# Designing a minibinder for a barstar domain protein

The target is a barstar (barnase inhibitor) domain-containing protein from Parabacteroides.

Target sequence: MENIFFVKYPRMYLVEDTFIGYVYKVRDKMDLFLNLSKALVFPNYFGENWDALCEVYRDFDWISNNDIVIIHEDLSLLDEYDLRMYLKIIKITLSFWAGFNDHSVCFIFSEKDKKRIMDVVDLMK

Starting binder: MSAKKLSAPEMDQAITVKVVQIFMAKRRGNLPALRQILEQLEEYIEANPGSEELKELYQELEAYIEEKEQ

Predicted starting complex, target first:
Amino acid sequence: MENIFFVKYPRMYLVEDTFIGYVYKVRDKMDLFLNLSKALVFPNYFGENWDALCEVYRDFDWISNNDIVIIHEDLSLLDEYDLRMYLKIIKITLSFWAGFNDHSVCFIFSEKDKKRIMDVVDLMK
Amino acid sequence: MSAKKLSAPEMDQAITVKVVQIFMAKRRGNLPALRQILEQLEEYIEANPGSEELKELYQELEAYIEEKEQ
Repeated sequence: MENIFFVKYPRMYLVEDTFIGYVYKVRDKMDLFLNLSKALVFPNYFGENWDALCEVYRDFDWISNNDIVIIHEDLSLLDEYDLRMYLKIIKITLSFWAGFNDHSVCFIFSEKDKKRIMDVVDLMK
Repeated sequence: MSAKKLSAPEMDQAITVKVVQIFMAKRRGNLPALRQILEQLEEYIEANPGSEELKELYQELEAYIEEKEQ
């Protein structure tokens, strides 16, 4: 999956003409929804569930930048079930934007989360 | 401005920014932008000759550009 990257030092990177959503350490599913909502400025109608996340991740009309980078500082406390649900939504999101030119979306994760994430990603192939 | 010698966290940041820029330029098919990034990587490598990560990124990008320009 060419749209996801792993870094040793997750940071609020500055990239010209790019919307950067920096998502601080996540403690559980509800914290994930809260931190995503803050980082990506989700609209008022966000329902704080997996289906709602899938909808907003395929929308982004409130973001004027074409290029969007979502950076996860730390997902180590997210349980295995919620991590799998989130990564399924990420896969759907990346497939969706591959077919549209309104936005280009990529994800940056911490290297410390790499094994957990890749184990799930490899199972979805 | 000229690239400078970078600490390990600064190197990780510089590489990450370039990786994102490469992804976005590839998505658009923008070969001129990819060549500009290649030139910027040369400057970083000159200032940081011990970085295997920079050299690997440079080589991968160079190979990609050559393949697409055939």

All structures and mutation effects described here come from computational predictions, not from measurements.

## The middle of the binding helix

Would dropping Val19→Ile from the panel mean missing a better binder? No, predicted binding declines sharply. Val19, in the binder's first helix, rests against Phe5 on a strand of the target. With isoleucine there, the binder can no longer be placed reliably on the target. The extra methyl group may not fit between helix and strand, though there is no dependable structure to confirm this. The starting design stays.

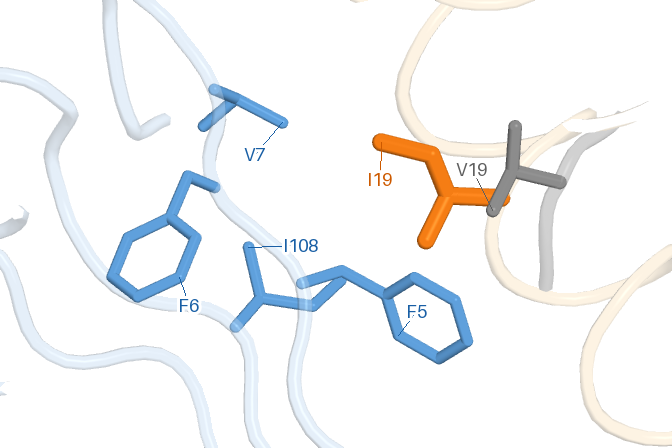
Val19→Ile near target Phe5, Val7 and Ile108, with the old side chain in gray, the new one in orange and target residues in blue. Here and below, any dashes link polar atoms that lie close in one sampled model; the text follows the consensus of the predictions, so the two can differ.

What effect does Val19→Gly have on affinity for the target? Predicted affinity increases. Glycine only grazes target Phe5, but binder Val20 takes up that contact in place of target Val15. Binder Asp12 now meets target Val7, and binder Thr16 meets target Ile108, while binder Gln13 and Phe23 lose target Arg11 and Phe5, respectively. Removing the side chain may let the helix settle better against the strands, which would also fit the isoleucine result. This mutant becomes the best design so far.

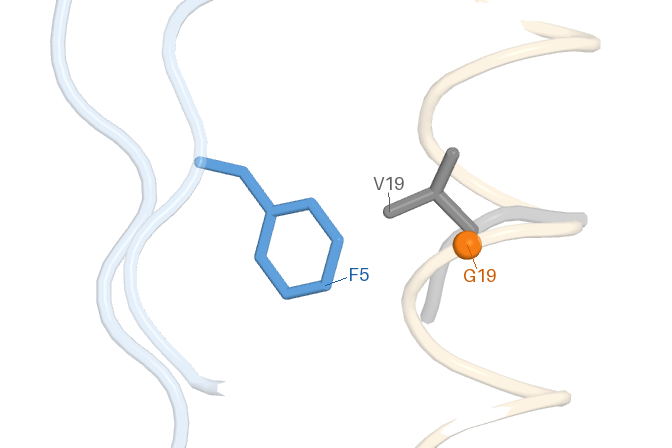
Val19→Gly beside target Phe5.

Does Val20→Ile improve predicted binding, or is it a liability? It is a liability. Valine touches target Phe5, whereas isoleucine also reaches target Val15, Val69 and Ile108. Meanwhile, binder Thr16 loses target Ile108 and binder Met24 loses target Cys106. The larger side chain seems to gain its contacts at the expense of its neighbors along the helix, so Val20 stays.

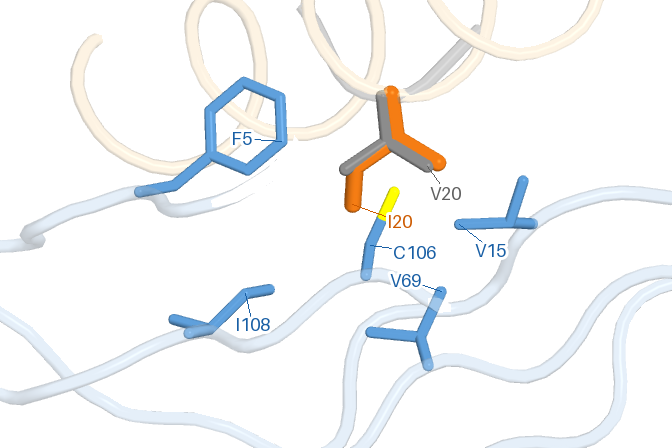
Val20→Ile among target Phe5, Val15, Val69 and Ile108.

Is Met24→Tyr harmful or helpful to the complex? It is predicted to be harmful. Methionine lies against target Asp67, Ser104 and Cys106. Tyrosine keeps those contacts, adds target Val69 and forms hydrogen bonds to the target backbone at Ile68 and Ser104. The contacts alone do not explain the decline, although the new bonds might not repay the cost of taking a hydroxyl group out of water. The mutation is not kept.

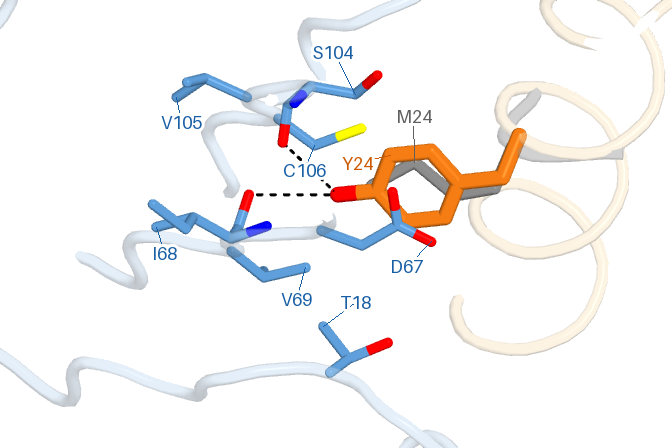
Met24→Tyr with target Asp67, Ile68, Val69, Ser104 and Cys106.

True or false: compared with the best design so far, Gln21→Ile would favor binding? False; predicted binding is far weaker. Glutamine just brushes target Val15, while isoleucine presses against target Val15 and Thr18, and the binder shifts. Binder Gln13 gains a hydrogen bond to the backbone of target Arg11, and binder Ala14 meets target Tyr13. However, binder Asp12, Thr16 and Val17 lose their packing against target Tyr9, Tyr13 and Val15, respectively. A new hydrophobic contact on the flank may pull the helix out of its better position. Gln21 stays.

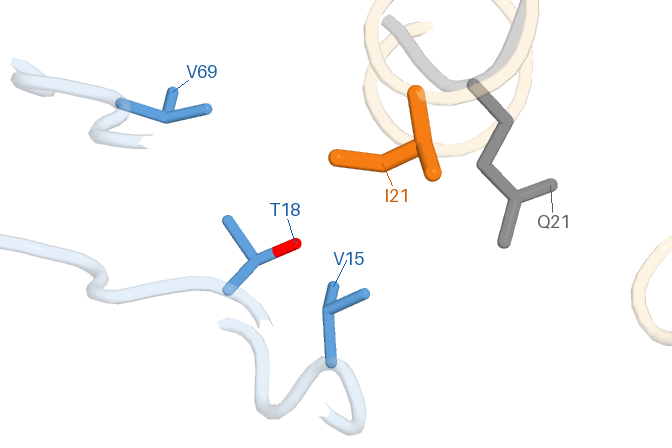
Gln21→Ile near target Val15, Thr18 and Val69.

Would leaving out Gly19→Pro + Phe23→Leu mean overlooking a better binder? No, this mutant is predicted to bind much less well. Proline restores packing between position 19 and target Phe5. Binder Phe23 touches target Glu2, Asn3 and Cys106, while leucine touches target Asn3 and Phe5, and binder Arg27 loses its hydrogen bond to target Ser104. Proline lacks the amide hydrogen that a helix relies on, making it a plausible culprit, but the two effects cannot be separated. Neither mutation is kept.

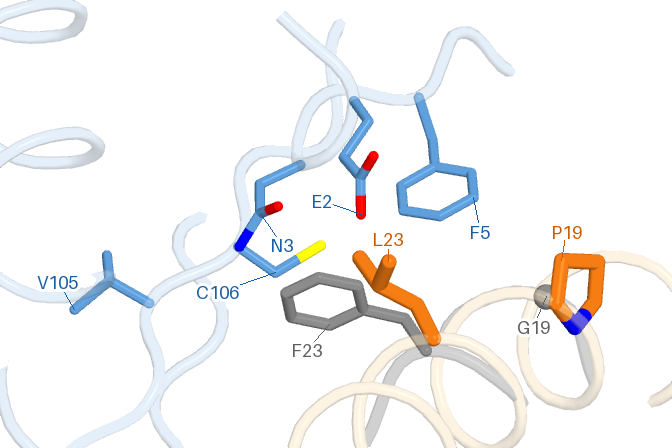
Gly19→Pro + Phe23→Leu with target Glu2, Asn3, Phe5 and Cys106.

## Toward the ends of the binding helix

How does Pro9→Glu affect affinity? It has no discernible effect in the prediction. Pro9 sits near the start of the binder's first helix, against target Tyr9. Glutamate keeps that contact and adds a salt bridge to target Arg11, while binder Asp12 loses target Val7. The gain and loss may cancel, or the bridge may be worth little, as is common where water competes for the charges. Pro9 stays.

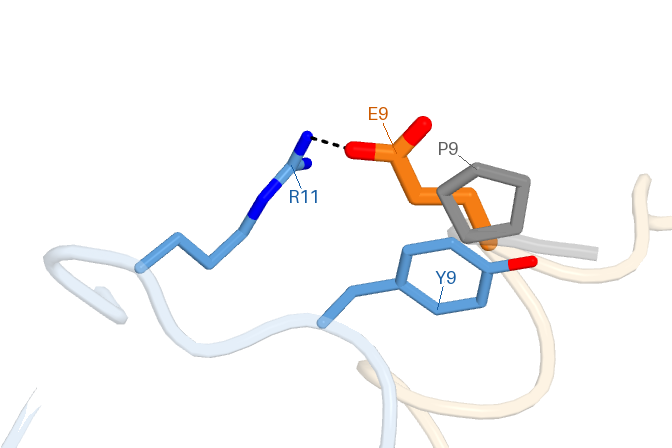
Pro9→Glu beside target Tyr9 and Arg11.

Is Val17→Tyr + Phe23→Arg an improvement or a liability? It is a severe liability for predicted binding. Binder Val17 lies against target Tyr13 and Val15, and binder Phe23 against target Glu2, Asn3 and Cys106. The mutant yields no trustworthy arrangement of the complex. A bulky ring at 17 or a long, charged side chain at 23 could each disturb the fit, and neither is carried forward.

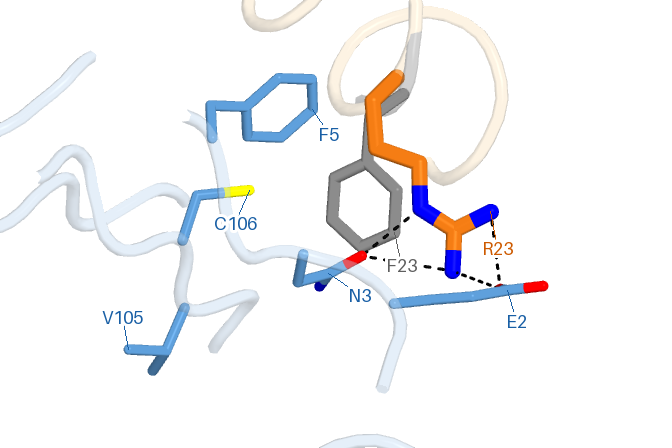
Phe23→Arg near target Glu2, Asn3, Phe5 and Cys106.

Does Phe23→Ser + Met24→Ile harm or help the complex? It harms the modelled complex. Serine trades the ring's packing against target Glu2, Asn3 and Cys106 for a hydrogen bond to Asn3. Isoleucine keeps methionine's contact with target Asp67 but loses target Ser104 and Cys106, and the bond from binder Arg27 to target Ser104 also goes. Both positions withdraw from target Cys106, so lost packing is a likely cause. The pair is set aside.

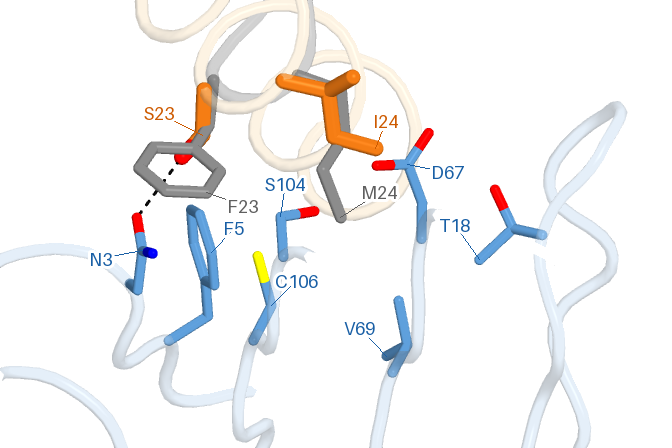
Phe23→Ser + Met24→Ile with target Asn3, Asp67, Ser104 and Cys106.

True or false: Phe23→Val + Arg27→Lys would favor binding over the best design so far? True; predicted binding improves. Valine keeps contact with target Glu2 and Cys106 and exchanges target Asn3 for Phe5, a suitable partner for a nonpolar side chain. Like arginine, lysine hydrogen-bonds to target Ser104 and the backbone of target Trp97 and Phe100, and it adds the backbone of target His103. Its compact, positive tip may suit this cluster of oxygen atoms, although either mutation could be behind the gain. Binder Thr16 loses target Tyr13 along the way. Both mutations join Gly19 in the best design so far.

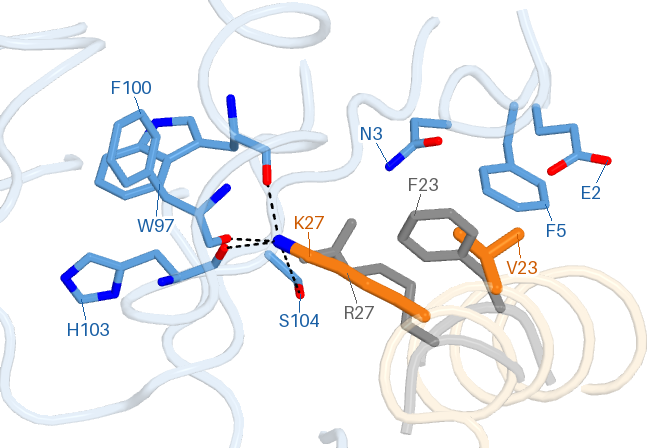
Phe23→Val + Arg27→Lys with target Glu2, Phe5, Trp97, Phe100, His103 and Ser104.

Would skipping Ala3→Gly mean passing up a better binder? No, it is expected to bind about the same. Position 3 lies in a loop near the binder's amino terminus, where neither residue makes lasting contact with the target, so the methyl group probably matters little. Ala3 stays.

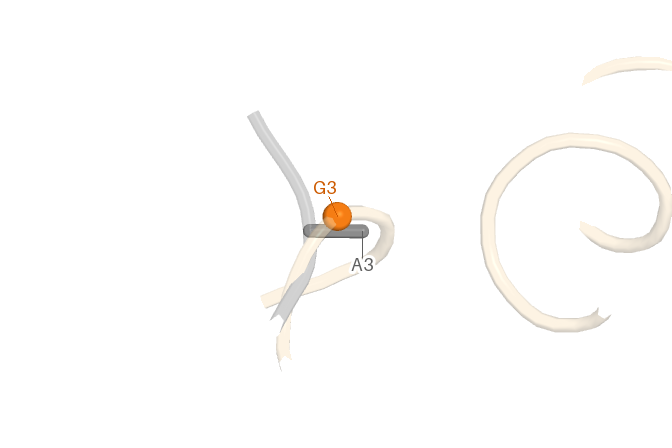
Ala3→Gly, with no target residue close enough to be drawn.

What does Lys27→Ile + Arg28→Lys do to affinity? Predicted affinity falls steeply. Lysine at 28 preserves arginine's salt bridge to target Asp67. Isoleucine at 27 touches target Asn3, but its side chain cannot form the hydrogen bonds that lysine makes to target Trp97, Phe100, His103 and Ser104. Packing also rearranges farther along the helix. The lost bonds are the likeliest explanation, though neither mutation is tested alone. Lys27 and Arg28 stay.

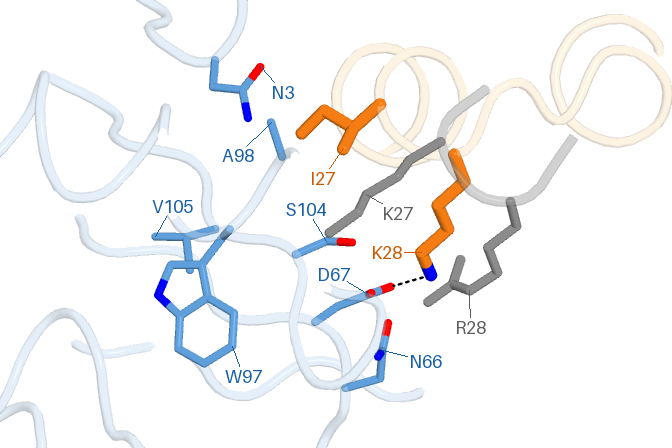
Lys27→Ile + Arg28→Lys with target Asn3, Asp67, Trp97 and Ser104.

Does Asp12→Leu + Gln21→Leu improve binding, or work against it? It is predicted to work strongly against it. Binder Asp12 nestles against target Val7, Lys8 and Tyr9 and hydrogen-bonds to the backbone of Lys8 and Tyr9, while binder Gln21 skims target Val15. The mutant has no reliable bound position. A leucine side chain cannot replace aspartate's bonds, but a hydrophobic residue at 21 has already fared badly by itself, so both mutations may contribute. Neither is kept.

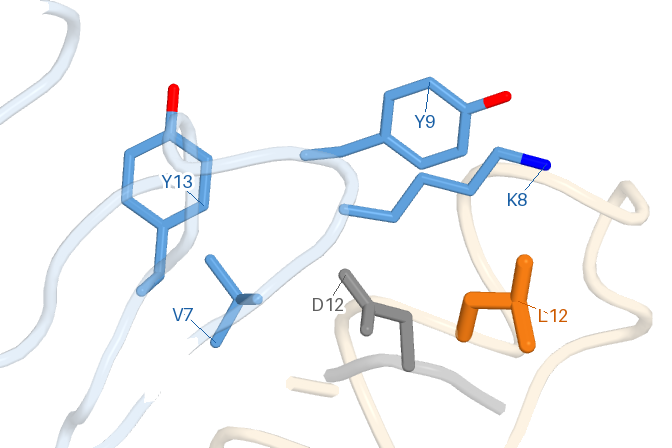
Asp12→Leu near target Val7, Lys8, Tyr9 and Tyr13.

Is Val23→Ser + Lys27→Glu harmful or helpful to the complex? The prediction finds it very harmful. Serine gives up valine's packing against target Glu2, Phe5 and Cys106 for a hydrogen bond to target Asn3. Glutamate bonds to target Asn3 and Ser104 but loses the backbone of target Trp97, Phe100 and His103. A carboxylate cannot donate hydrogen bonds to carbonyl oxygens, which probably compounds the loss of packing. The best design so far is unchanged.

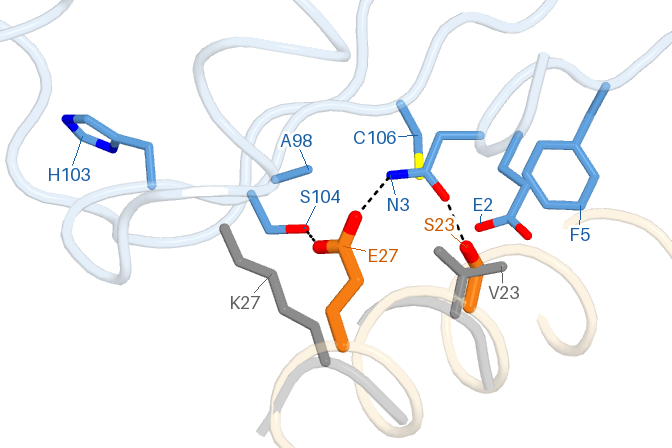
Val23→Ser + Lys27→Glu with target Asn3, Phe5, His103, Ser104 and Cys106.

True or false: relative to the best design so far, Gln13→Glu + Met24→Phe would favor binding? True; the mutant is predicted to bind better. Glutamate rests against target Tyr13, as glutamine does. Phenylalanine keeps methionine's contacts with target Asp67, Ser104 and Cys106 and adds target Val69 and Val105, while binder Val20 gains target Cys106. A ring without tyrosine's hydroxyl may suit this partly hydrophobic patch. Still, tyrosine was tried in a different background, and binder Glu13 may share the credit. Both mutations are carried forward.

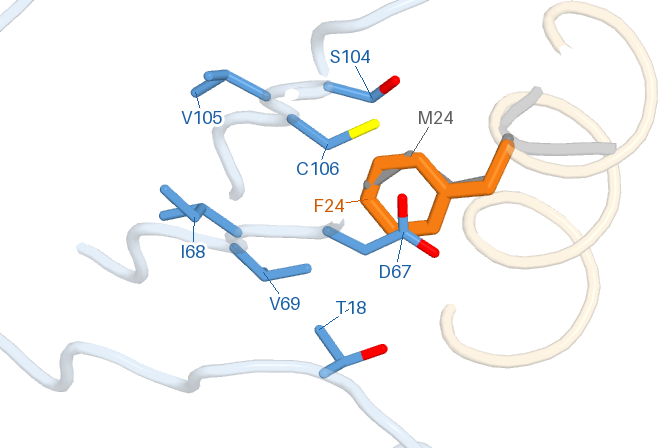
Met24→Phe among target Asp67, Val69, Ser104, Val105 and Cys106.

## The rim of the interface and the scaffold behind it

Would dropping Arg35→Lys from the panel mean missing a better binder? No, computed binding declines sharply. Position 35 is in the binder's second helix, and neither side chain has a stable contact with the target. Even so, the binder shifts: its Val17 loses target Tyr13 and Val15, and its Val20 loses target Cys106. The contacts do not explain why so mild a substitution moves the binder. Arg35 stays.

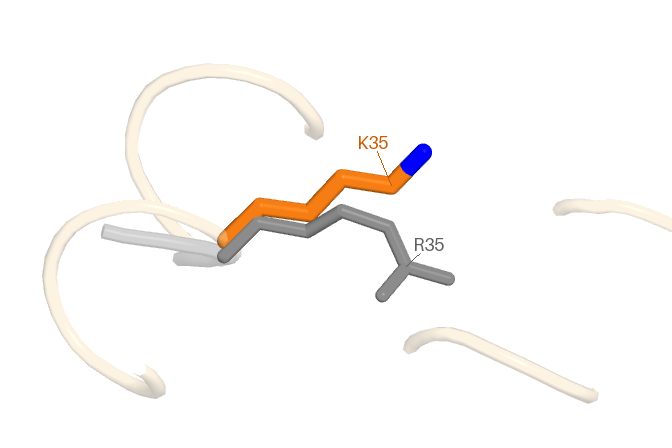
Arg35→Lys, with the old binder laid onto the new pose and no target residue near enough to be drawn.

What effect does Lys4→Arg + Pro9→Glu have on affinity? Predicted affinity is about the same. Position 4, in a binder loop, has no persistent target contact with either residue. Glutamate at 9 touches target Tyr9 as proline does, this time without a salt bridge. The interface is essentially unaltered, and neither mutation is adopted.

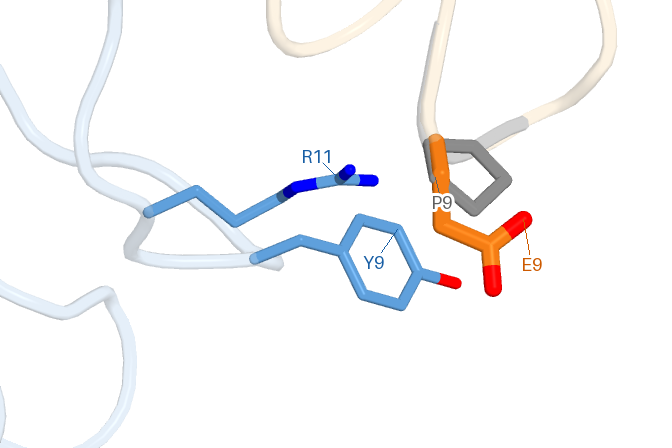
Pro9→Glu with target Tyr9 and Arg11.

Does Pro9→Glu + Ile45→Val improve binding, or is it a liability? Neither; it is predicted to be neutral. Position 45, in the binder's second helix, makes no regular contact with the target before or after. Glutamate at 9 keeps target Tyr9 and forms the salt bridge to target Arg11, again with no evident benefit. The pair is not carried forward.

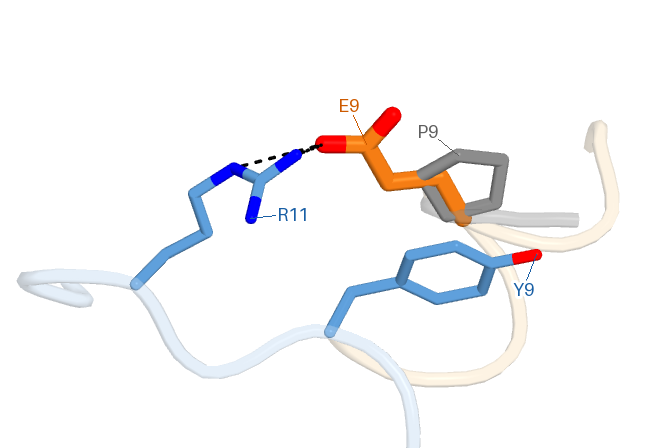
Pro9→Glu next to target Tyr9 and Arg11.

## The whole interface

The best design overall carries Gln13→Glu + Val19→Gly + Phe23→Val + Met24→Phe + Arg27→Lys. It is predicted to bind far better than the starting design, and its interface is modelled with confidence.

Final binder: MSAKKLSAPEMDEAITVKGVQIVFAKKRGNLPALRQILEQLEEYIEANPGSEELKELYQELEAYIEEKEQ

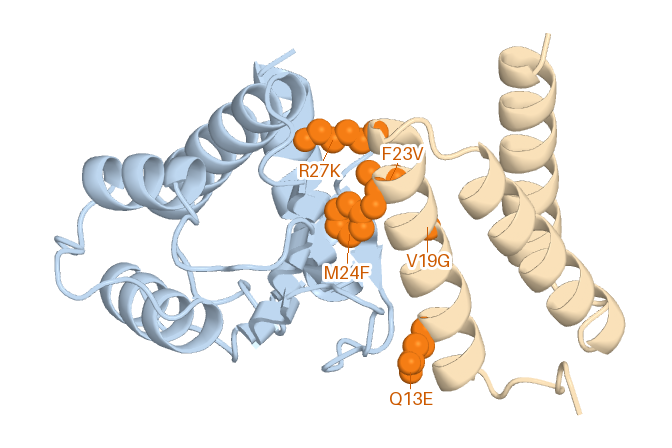
The whole final complex, with the target in pale blue, the binder in pale orange and the side chains that differ from the start as orange spheres.

The predictions favor a binder that lays one helix across the target's strands, with polar anchors on either side of a mostly nonpolar middle. At one end, binder Asp12 bonds to the backbone of target Lys8 and Tyr9. At the other, position 27 calls for a positively charged hydrogen-bond donor, with lysine reaching target Trp97, Phe100, His103 and Ser104. Nearby, binder Arg28 engages target Asn66 and Asp67, and binder Lys26 pairs with target Glu2.

Between the anchors, the favored side chains are mostly compact. Glycine does best of the residues tried at 19, while binder Thr16, Val17, Val20 and Val23 together cover target Phe5, Val7, Tyr13, Val15, Cys106 and Ile108. Position 24 accommodates a larger nonpolar ring, although phenylalanine there, like Glu13, Val23 and Lys27 in the binder, was only introduced as part of a pair.

The predictions argue against isoleucine at binder positions 19, 20 and 21, tyrosine at 24 and, for unclear reasons, lysine at 35. Paired mutations also cast doubt on leucine at 12 or 21, tyrosine at 17, proline at 19, serine or arginine at 23, and a nonpolar or acidic residue at 27. An added salt bridge from position 9 brings no predicted gain. Extra contacts alone are a poor guide here, and the favored side chains are those that leave the helix well seated with its anchors intact.